# Recognizing an arginine-rich patch on a helix-turn-helix protein

An arginine projects from a helix of the target, a helix-turn-helix protein from Rhodospirillales. Set among other basic residues, it offers a binder both a charged tip to pair with and a long hydrocarbon stem to lean on.

Target sequence: MGGIMTHKDFRQWRKSLKLSQKDAAEALGLKRRVVQYYEKGERDGEKIEIPKTVRLACYALAQGISDYFGTDRPPQLAPLPTSDADKPKEKSKEVND

Starting minibinder, 86 residues: SNKEDIKDAIYTPLFDSIERIGKKLGFSYSQIDRLISLVDKFPNDFEKIKRYTLSAAISAKAKSKKLISKLIRIIKISLKKLKALD

In silico complex, binder last:
């Protein structure tokens, strides 16, 4: 039965793509610590929900789609996460939760 | 990669320690998250991280110099471990 992605589902998603937490953070445009919180599912006993935008991004990456390149360009297959040779250089902006 | 997994295994307990000790020192979540972000993004700039830690301790009116020193030492040791992996 399908439900909303849990913190265990998030960890399994990352492992299935053979991503480190650093690699997952880079692929999702998040900080490493944010990825860690999504995998933990809580902070100081307070539940942490994985945002819908992140859940959709996880699905896109699992389907091989790394980014959106405009309406006149078909979705591209994501490169394998063990290398950054074929992906555009992107700077992660620091985002506080 | 295996190297990035090893780095994650160092970062996770380091960030947990920053959060735990930072709370004992009276740091806000914003201060804790900022310190974690500095450690993650600037692991080769220990002096920047130390300066922020001391500034946050002053702002939080932290009373334990022993605990402040412990936090700084934990960060320094962990950053040395991370540098050794490069």
């Amino acid at each position: 039965m399908g439900g909303i992605m849990t913190h265990k589902d998030f960890r399994q998603w990352r492992k299935s793509l053979k991503l480190s937490q650093k690699d997952a953070a880079e692929a999702l445009g998040l900080k490493r610590r944010v990825v860690q919180y999504y995998e933990k599912g809580e902070r100081d006993g307070e539940k942490i929900e994985i945002p819908k935008t992140v859940r959709l991004a996880c699905y896109a990456l699992a389907q091989g789609i790394s980014d959106y390149f405009g309406t006149d360009r078909p979705p591209q297959l994501a490169p394998l996460p063990t290398s950054d040779a074929d992906k555009p250089k992107e700077k992660s902006k620091e985002v506080n939760d | 990669s295996n190297k990035e997994d090893i780095k994650d295994a160092i970062y996770t307990p380091l960030f947990d320690s920053i959060e735990r000790i930072g709370k004992k020192l009276g740091f806000s979540y914003s201060q804790i998250d900022r310190l974690i972000s500095l450690v993650d993004k600037f692991p080769n700039d220990f002096e920047k991280i130390k300066r922020y830690t001391l500034s946050a301790a002053i702002s939080a009116k932290a009373k334990s110099k022993k605990l402040i020193s412990k936090l700084i030492r934990i960060i320094k040791i962990s950053l040395k471990k991370l540098k050794a992996l490069d």

All structures and outcomes here are computed predictions, untested by experiment.

That arginine is the target's Arg33. The binder's Phe15 and Ile36 rest against it, while Asp16 and Glu19 pair with its charge. Other binder acids meet other target arginines: Asp8 and Asp40 reach Arg32, and Glu19 and Asp33 reach Arg43. Each round applies one or more swaps to the incumbent, the best design so far.

## Round 1: D40N

D40N is predicted to weaken binding sharply. Asp40, on the binder's second helix, forms a salt bridge with the target's Arg32. Asparagine has nearly the same shape but no charge, and the variant cannot be placed reliably on the target, which suggests that the charge matters.

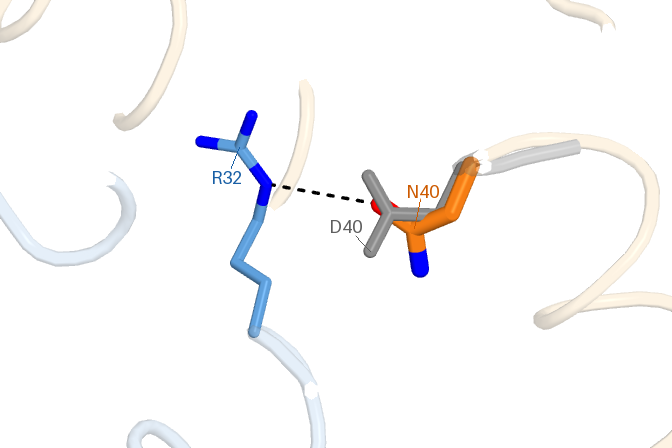
The D40N swap beside target Arg32, with the old side chain in gray, the new in orange and the target in blue. The close-ups each come from a single predicted structure, whose polar contacts are dashed; the text goes by what most predictions agree on, which may be fewer bonds.

## Round 2: F15T/E19W

The calculation strongly disfavors F15T/E19W. On the binder's first helix, Phe15 lies against the target's Arg33, while Glu19 pairs with target Arg33 and Arg43 and hydrogen-bonds to Tyr37. Threonine offers less packing surface, and tryptophan replaces charge with bulk. No dependable binding arrangement emerges, and either swap could be responsible.

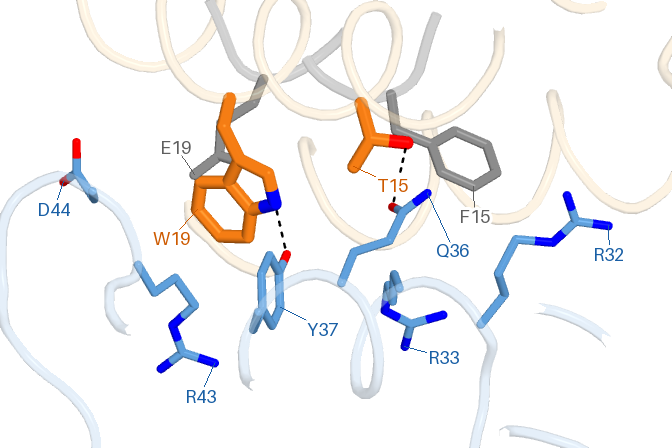
F15T and E19W with target Arg32, Arg33, Gln36, Tyr37, Arg43 and Asp44.

## Round 3: D5L/Y11Q

D5L/Y11Q underperforms badly in silico. In the first helix, Asp5 only grazes the target's Ser20, whereas Tyr11 leans on target Arg32. The variant's placement is uncertain. Losing an aromatic surface against arginine is a plausible cause, though the loss of an acid near a basic patch may contribute.

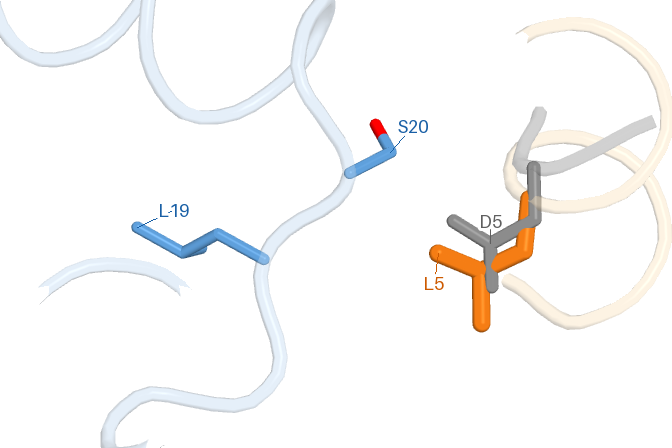
D5L near target Leu19 and Ser20.

## Round 4: E19R

Predicted binding is much weaker with E19R. The swap puts a positive side chain where the binder's Glu19 pairs with the target's Arg33 and Arg43, and no convincing complex forms. Glu19 does sit near a like charge, target Asp44, but repulsion from the arginines probably outweighs any relief there.

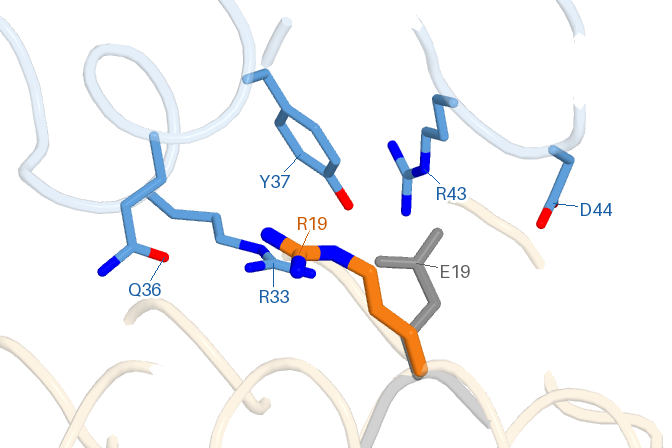
E19R, laid onto the incumbent's pose, with target Arg33, Tyr37, Arg43 and Asp44.

## Round 5: E4A/D33V

E4A/D33V is disfavored by the calculation. The binder's Glu4 rests on target Lys22, while Ala4 merely brushes Ser20. On the second helix, Val33 gives up Asp33's salt bridge to target Arg43 for a glancing contact with Lys31.

The interface also shifts. The binder's Asp5 and Asp8 gain salt bridges to target Lys15 and Arg14, respectively, but its Lys23 and Tyr29 lose contacts with target Asp44. The gains apparently fail to cover the losses, and neither swap can be singled out.

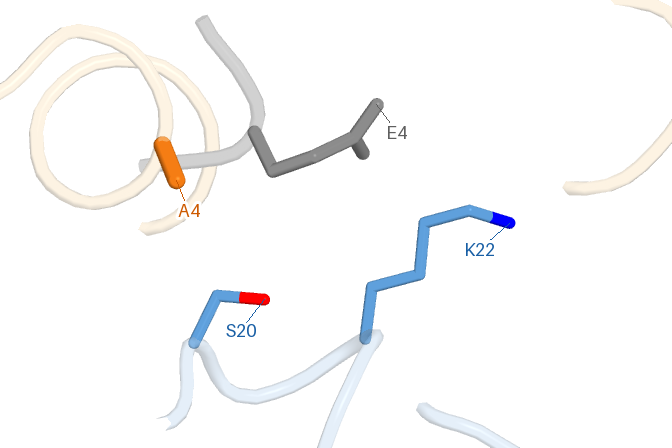
E4A with target Ser20 and Lys22.

## Round 6: D8M/K41R

D8M/K41R falls far behind the incumbent in silico. Asp8, in the first helix, hydrogen-bonds to the backbone of the target's Gln21 and pairs with Arg32. Methionine can only lie against Arg32, although the binder's Glu4 picks up a salt bridge to that arginine. Binder position 41 has no lasting target contact before or after, so D8M is the likelier cause, though it is not isolated.

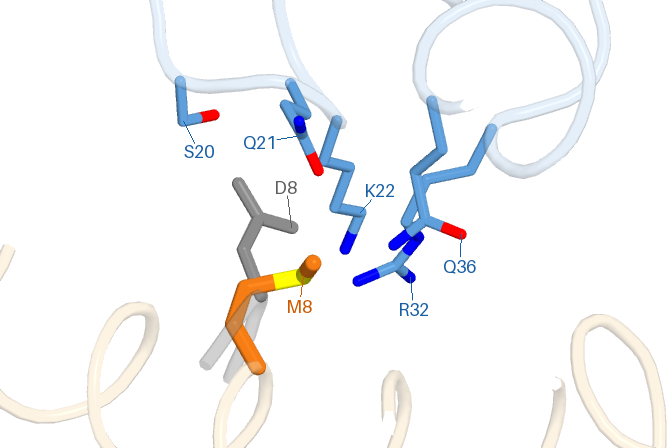
D8M among target Ser20, Gln21, Lys22, Arg32 and Gln36.

## Round 7: D16G

The calculation heavily disfavors D16G. The swap removes the binder's salt bridge from Asp16 to target Arg33, and the complex is left poorly defined. Glycine also tends to destabilize helices, so the cost may include a looser first helix.

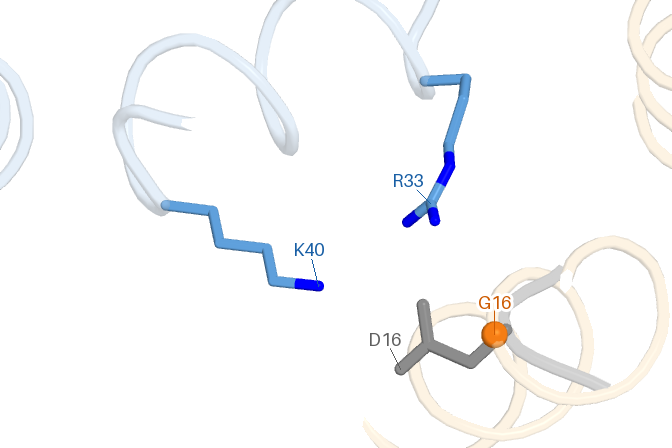
D16G with target Arg33 and Lys40.

## Round 8: D8A

D8A is predicted to weaken binding. Alanine makes no persistent target contact, so the binder loses Asp8's links to target Gln21 and Arg32. Because alanine suits a helix well, the missing interactions are a better explanation than damage to the fold.

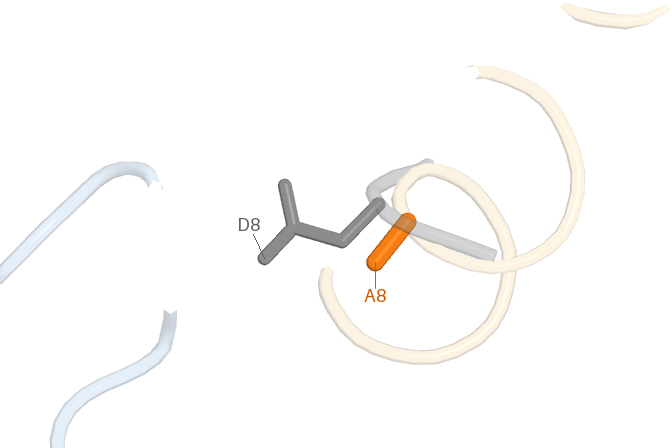
D8A, with the old binder laid onto the new pose and no target residue near enough to draw.

## Round 9: K23R/D33W

K23R/D33W leaves predicted binding about level, and the incumbent stays. In the first helix, Arg23 keeps Lys23's salt bridge to the target's Asp44. In the second, Trp33 trades Asp33's pairing with target Arg43 for packing against target Lys31, Arg33 and Val34.

The binder's Glu19 also loses its bridge to Arg43, and its Tyr29 moves a hydrogen bond from Asp44 to Arg43. Broad packing may make up for lost charge pairing here, as the smaller valine in round 5 perhaps cannot.

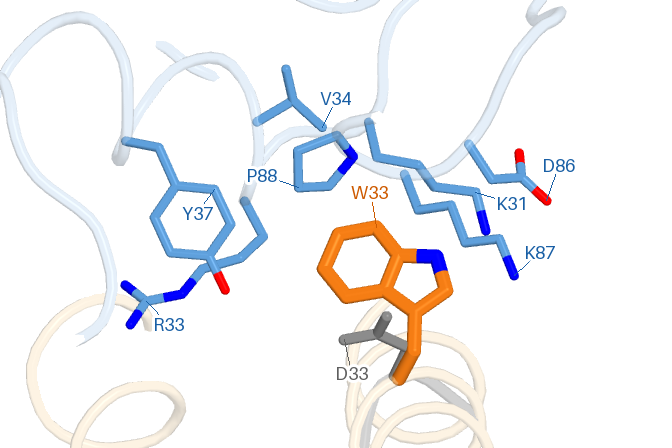
D33W, with the old binder laid onto the new pose, near target residues including Lys31, Arg33, Val34 and Tyr37.

## Round 10: E19K

E19K underperforms by a wide margin in silico. Lysine cannot replace the binder's salt bridges to target Arg33 and Arg43, and the variant finds no reliable position. The agreement with E19R suggests that positive charge is unwelcome here, whatever the side chain's shape.

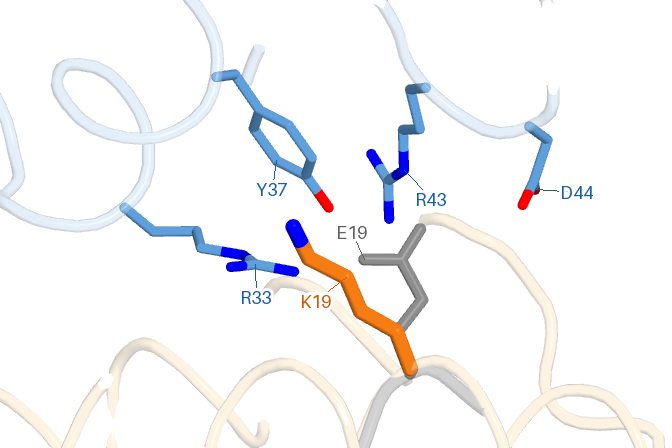
E19K, laid onto the incumbent's pose, with target Arg33, Tyr37, Arg43 and Asp44.

## Round 11: D40G

A large loss of predicted binding follows D40G. The binder's salt bridge to target Arg32 disappears with the side chain, and the docking becomes uncertain. Glycine may loosen the second helix, but the missing charge is what this swap shares with D40N.

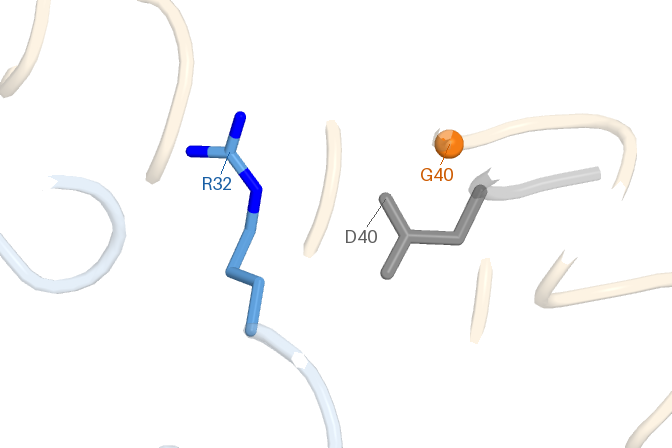
D40G beside target Arg32.

## Round 12: E4T/E19Y

E4T/E19Y is strongly disfavored by the calculation. Both swaps remove acids from the first helix, one resting on target Lys22 and the other pairing with target Arg33 and Arg43. No trustworthy complex results. Tyrosine can hydrogen-bond but lacks the charge, which fits the other losses at position 19, although E4T may share the blame.

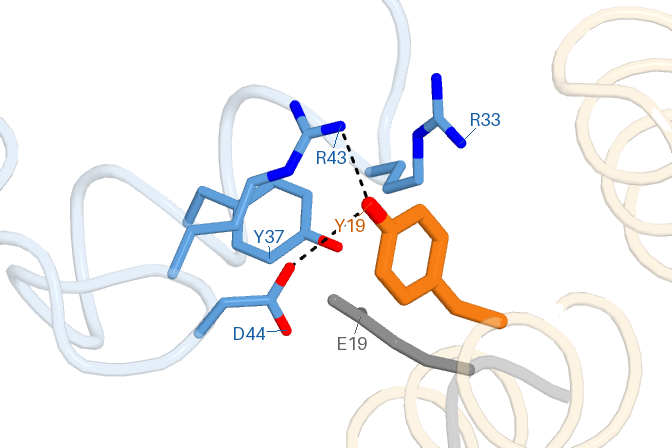
E19Y with target Arg33, Tyr37, Arg43 and Asp44.

## Round 13: E19P/F42D

E19P/F42D is predicted to weaken binding greatly. Proline removes Glu19's links to target Arg33, Tyr37 and Arg43 and may kink the first helix. The binder's Phe42, in a loop, has no stable target contact, but an aspartate there could disturb the fold. With no well-defined complex, these effects cannot be separated.

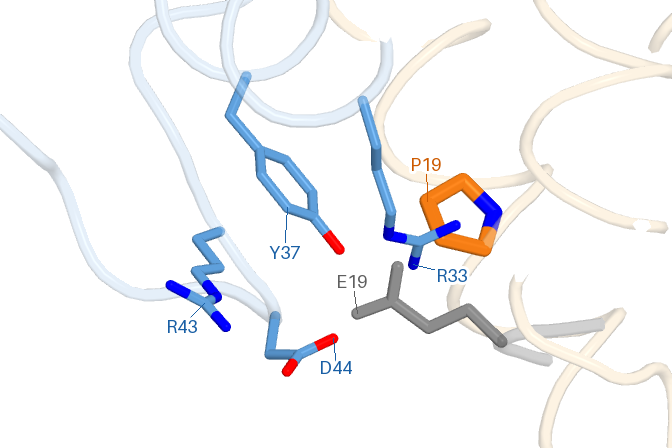
E19P with target Arg33, Tyr37, Arg43 and Asp44.

## Round 14: T12N

T12N is predicted to strengthen binding, and the variant becomes the incumbent. Thr12, in the first helix, hydrogen-bonds to the target's Gln36. Asn12 rests against Gln36 and hydrogen-bonds to target Gln21 instead. Its amide reaches farther than threonine's hydroxyl, which probably helps it engage both glutamines.

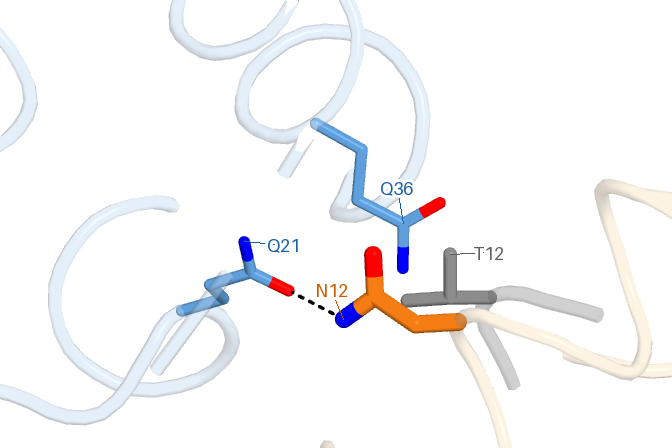
T12N with target Gln21 and Gln36.

## Round 15: P13I/L38I

P13I/L38I far outperforms the incumbent in silico, and both swaps are carried forward alongside T12N. Neither position, in the first and second helix respectively, holds a steady target contact before or after. Elsewhere, the binder's Asp5 gains a salt bridge to target Lys15, while Asp8 switches its pairing from target Arg32 to Arg14 and settles against Ser20.

Replacing proline may regularize the first helix and reposition these acids. That remains an inference, since L38I could also alter the binder's internal packing.

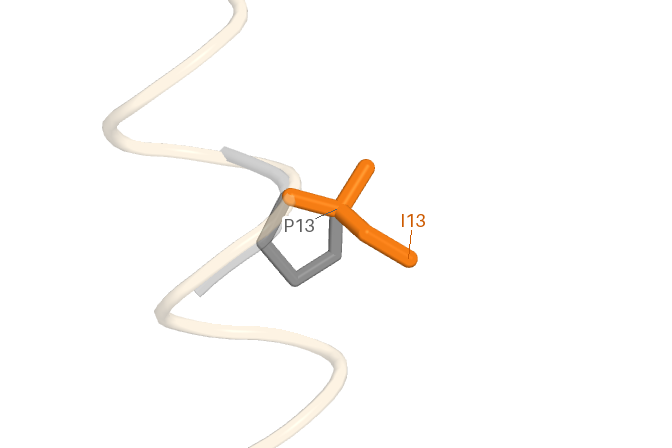
P13I, with no target residue near enough to draw.

## Round 16: N12Y/D40N

The calculation strongly disfavors N12Y/D40N. The binder's Tyr12 lies against target Gln36 and Lys40 but lacks Asn12's hydrogen bond to Gln21, and binder Asp16 loses a salt bridge it makes to Lys40 in the incumbent. The binder's Asn40 holds target Arg32 by a hydrogen bond in place of packing and charge pairing. D40N is costly alone in round 1, so tyrosine's share is unclear.

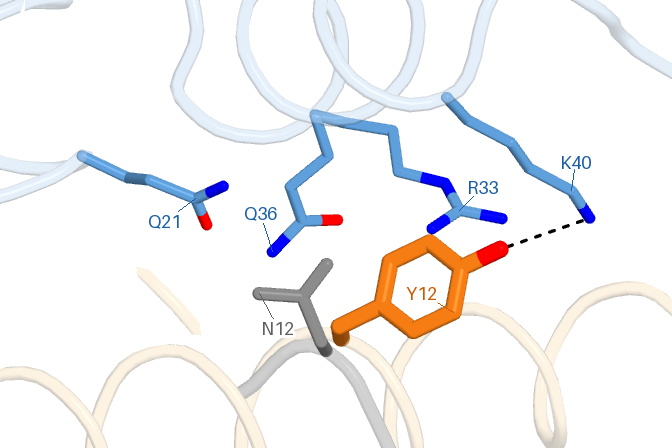
N12Y among target Gln21, Arg33, Gln36 and Lys40.

## Round 17: E4Q/D40E

E4Q/D40E underperforms the incumbent in silico. The binder's Gln4 rests on target Ser20, which Glu4 by now only skims, and Glu40 keeps Asp40's packing and salt bridge with target Arg32. These contacts do not explain the decline.

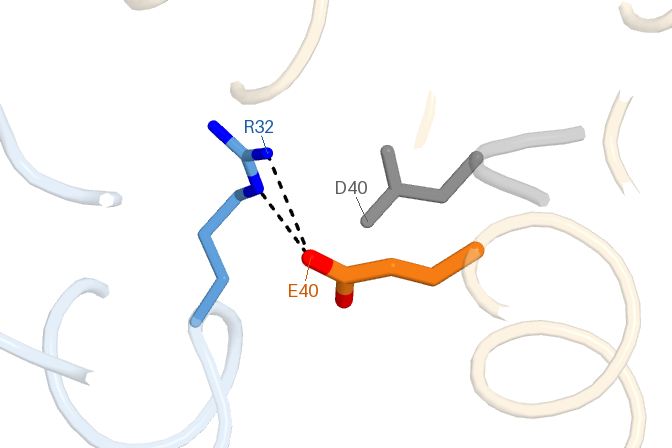
D40E beside target Arg32.

## What the target wants from a binder

The best design overall carries T12N/P13I/L38I and is predicted to bind far better than the starting one.

Final sequence: SNKEDIKDAIYNILFDSIERIGKKLGFSYSQIDRLISIVDKFPNDFEKIKRYTLSAAISAKAKSKKLISKLIRIIKISLKKLKALD

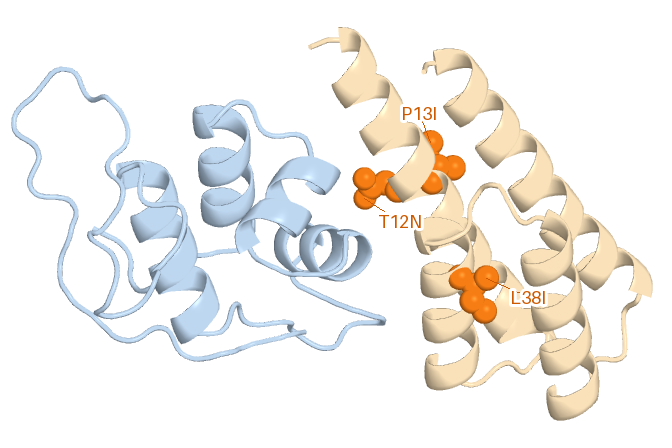
The final complex, with the target in pale blue, the binder in pale orange and the T12N/P13I/L38I side chains as orange spheres.

The predictions favor an acidic binder face that meets the target's arginines. The clearest cases are Glu19 against target Arg33, Arg43 and Tyr37, Asp16 against Arg33 and Lys40, and Asp40 against Arg32. Asp8 extends that face to target Arg14 and the Gln21 backbone, with Asp5 reaching Lys15. The binder's Tyr11, Phe15 and Ile36 supply aromatic or aliphatic packing against the arginines, and its Lys23 and Tyr29 meet target Asp44, though none of these is tested alone.

At binder position 12, the calculation prefers a small amide that engages target Gln21 and Gln36. It also favors isoleucines at 13 and 38, taken together, although neither contacts the target steadily. Position 33 accepts tryptophan in place of aspartate, at least alongside K23R. The changes it disfavors are reversing or removing the charge at 19, neutralizing 40, putting glycine at 16 and making 8 nonpolar.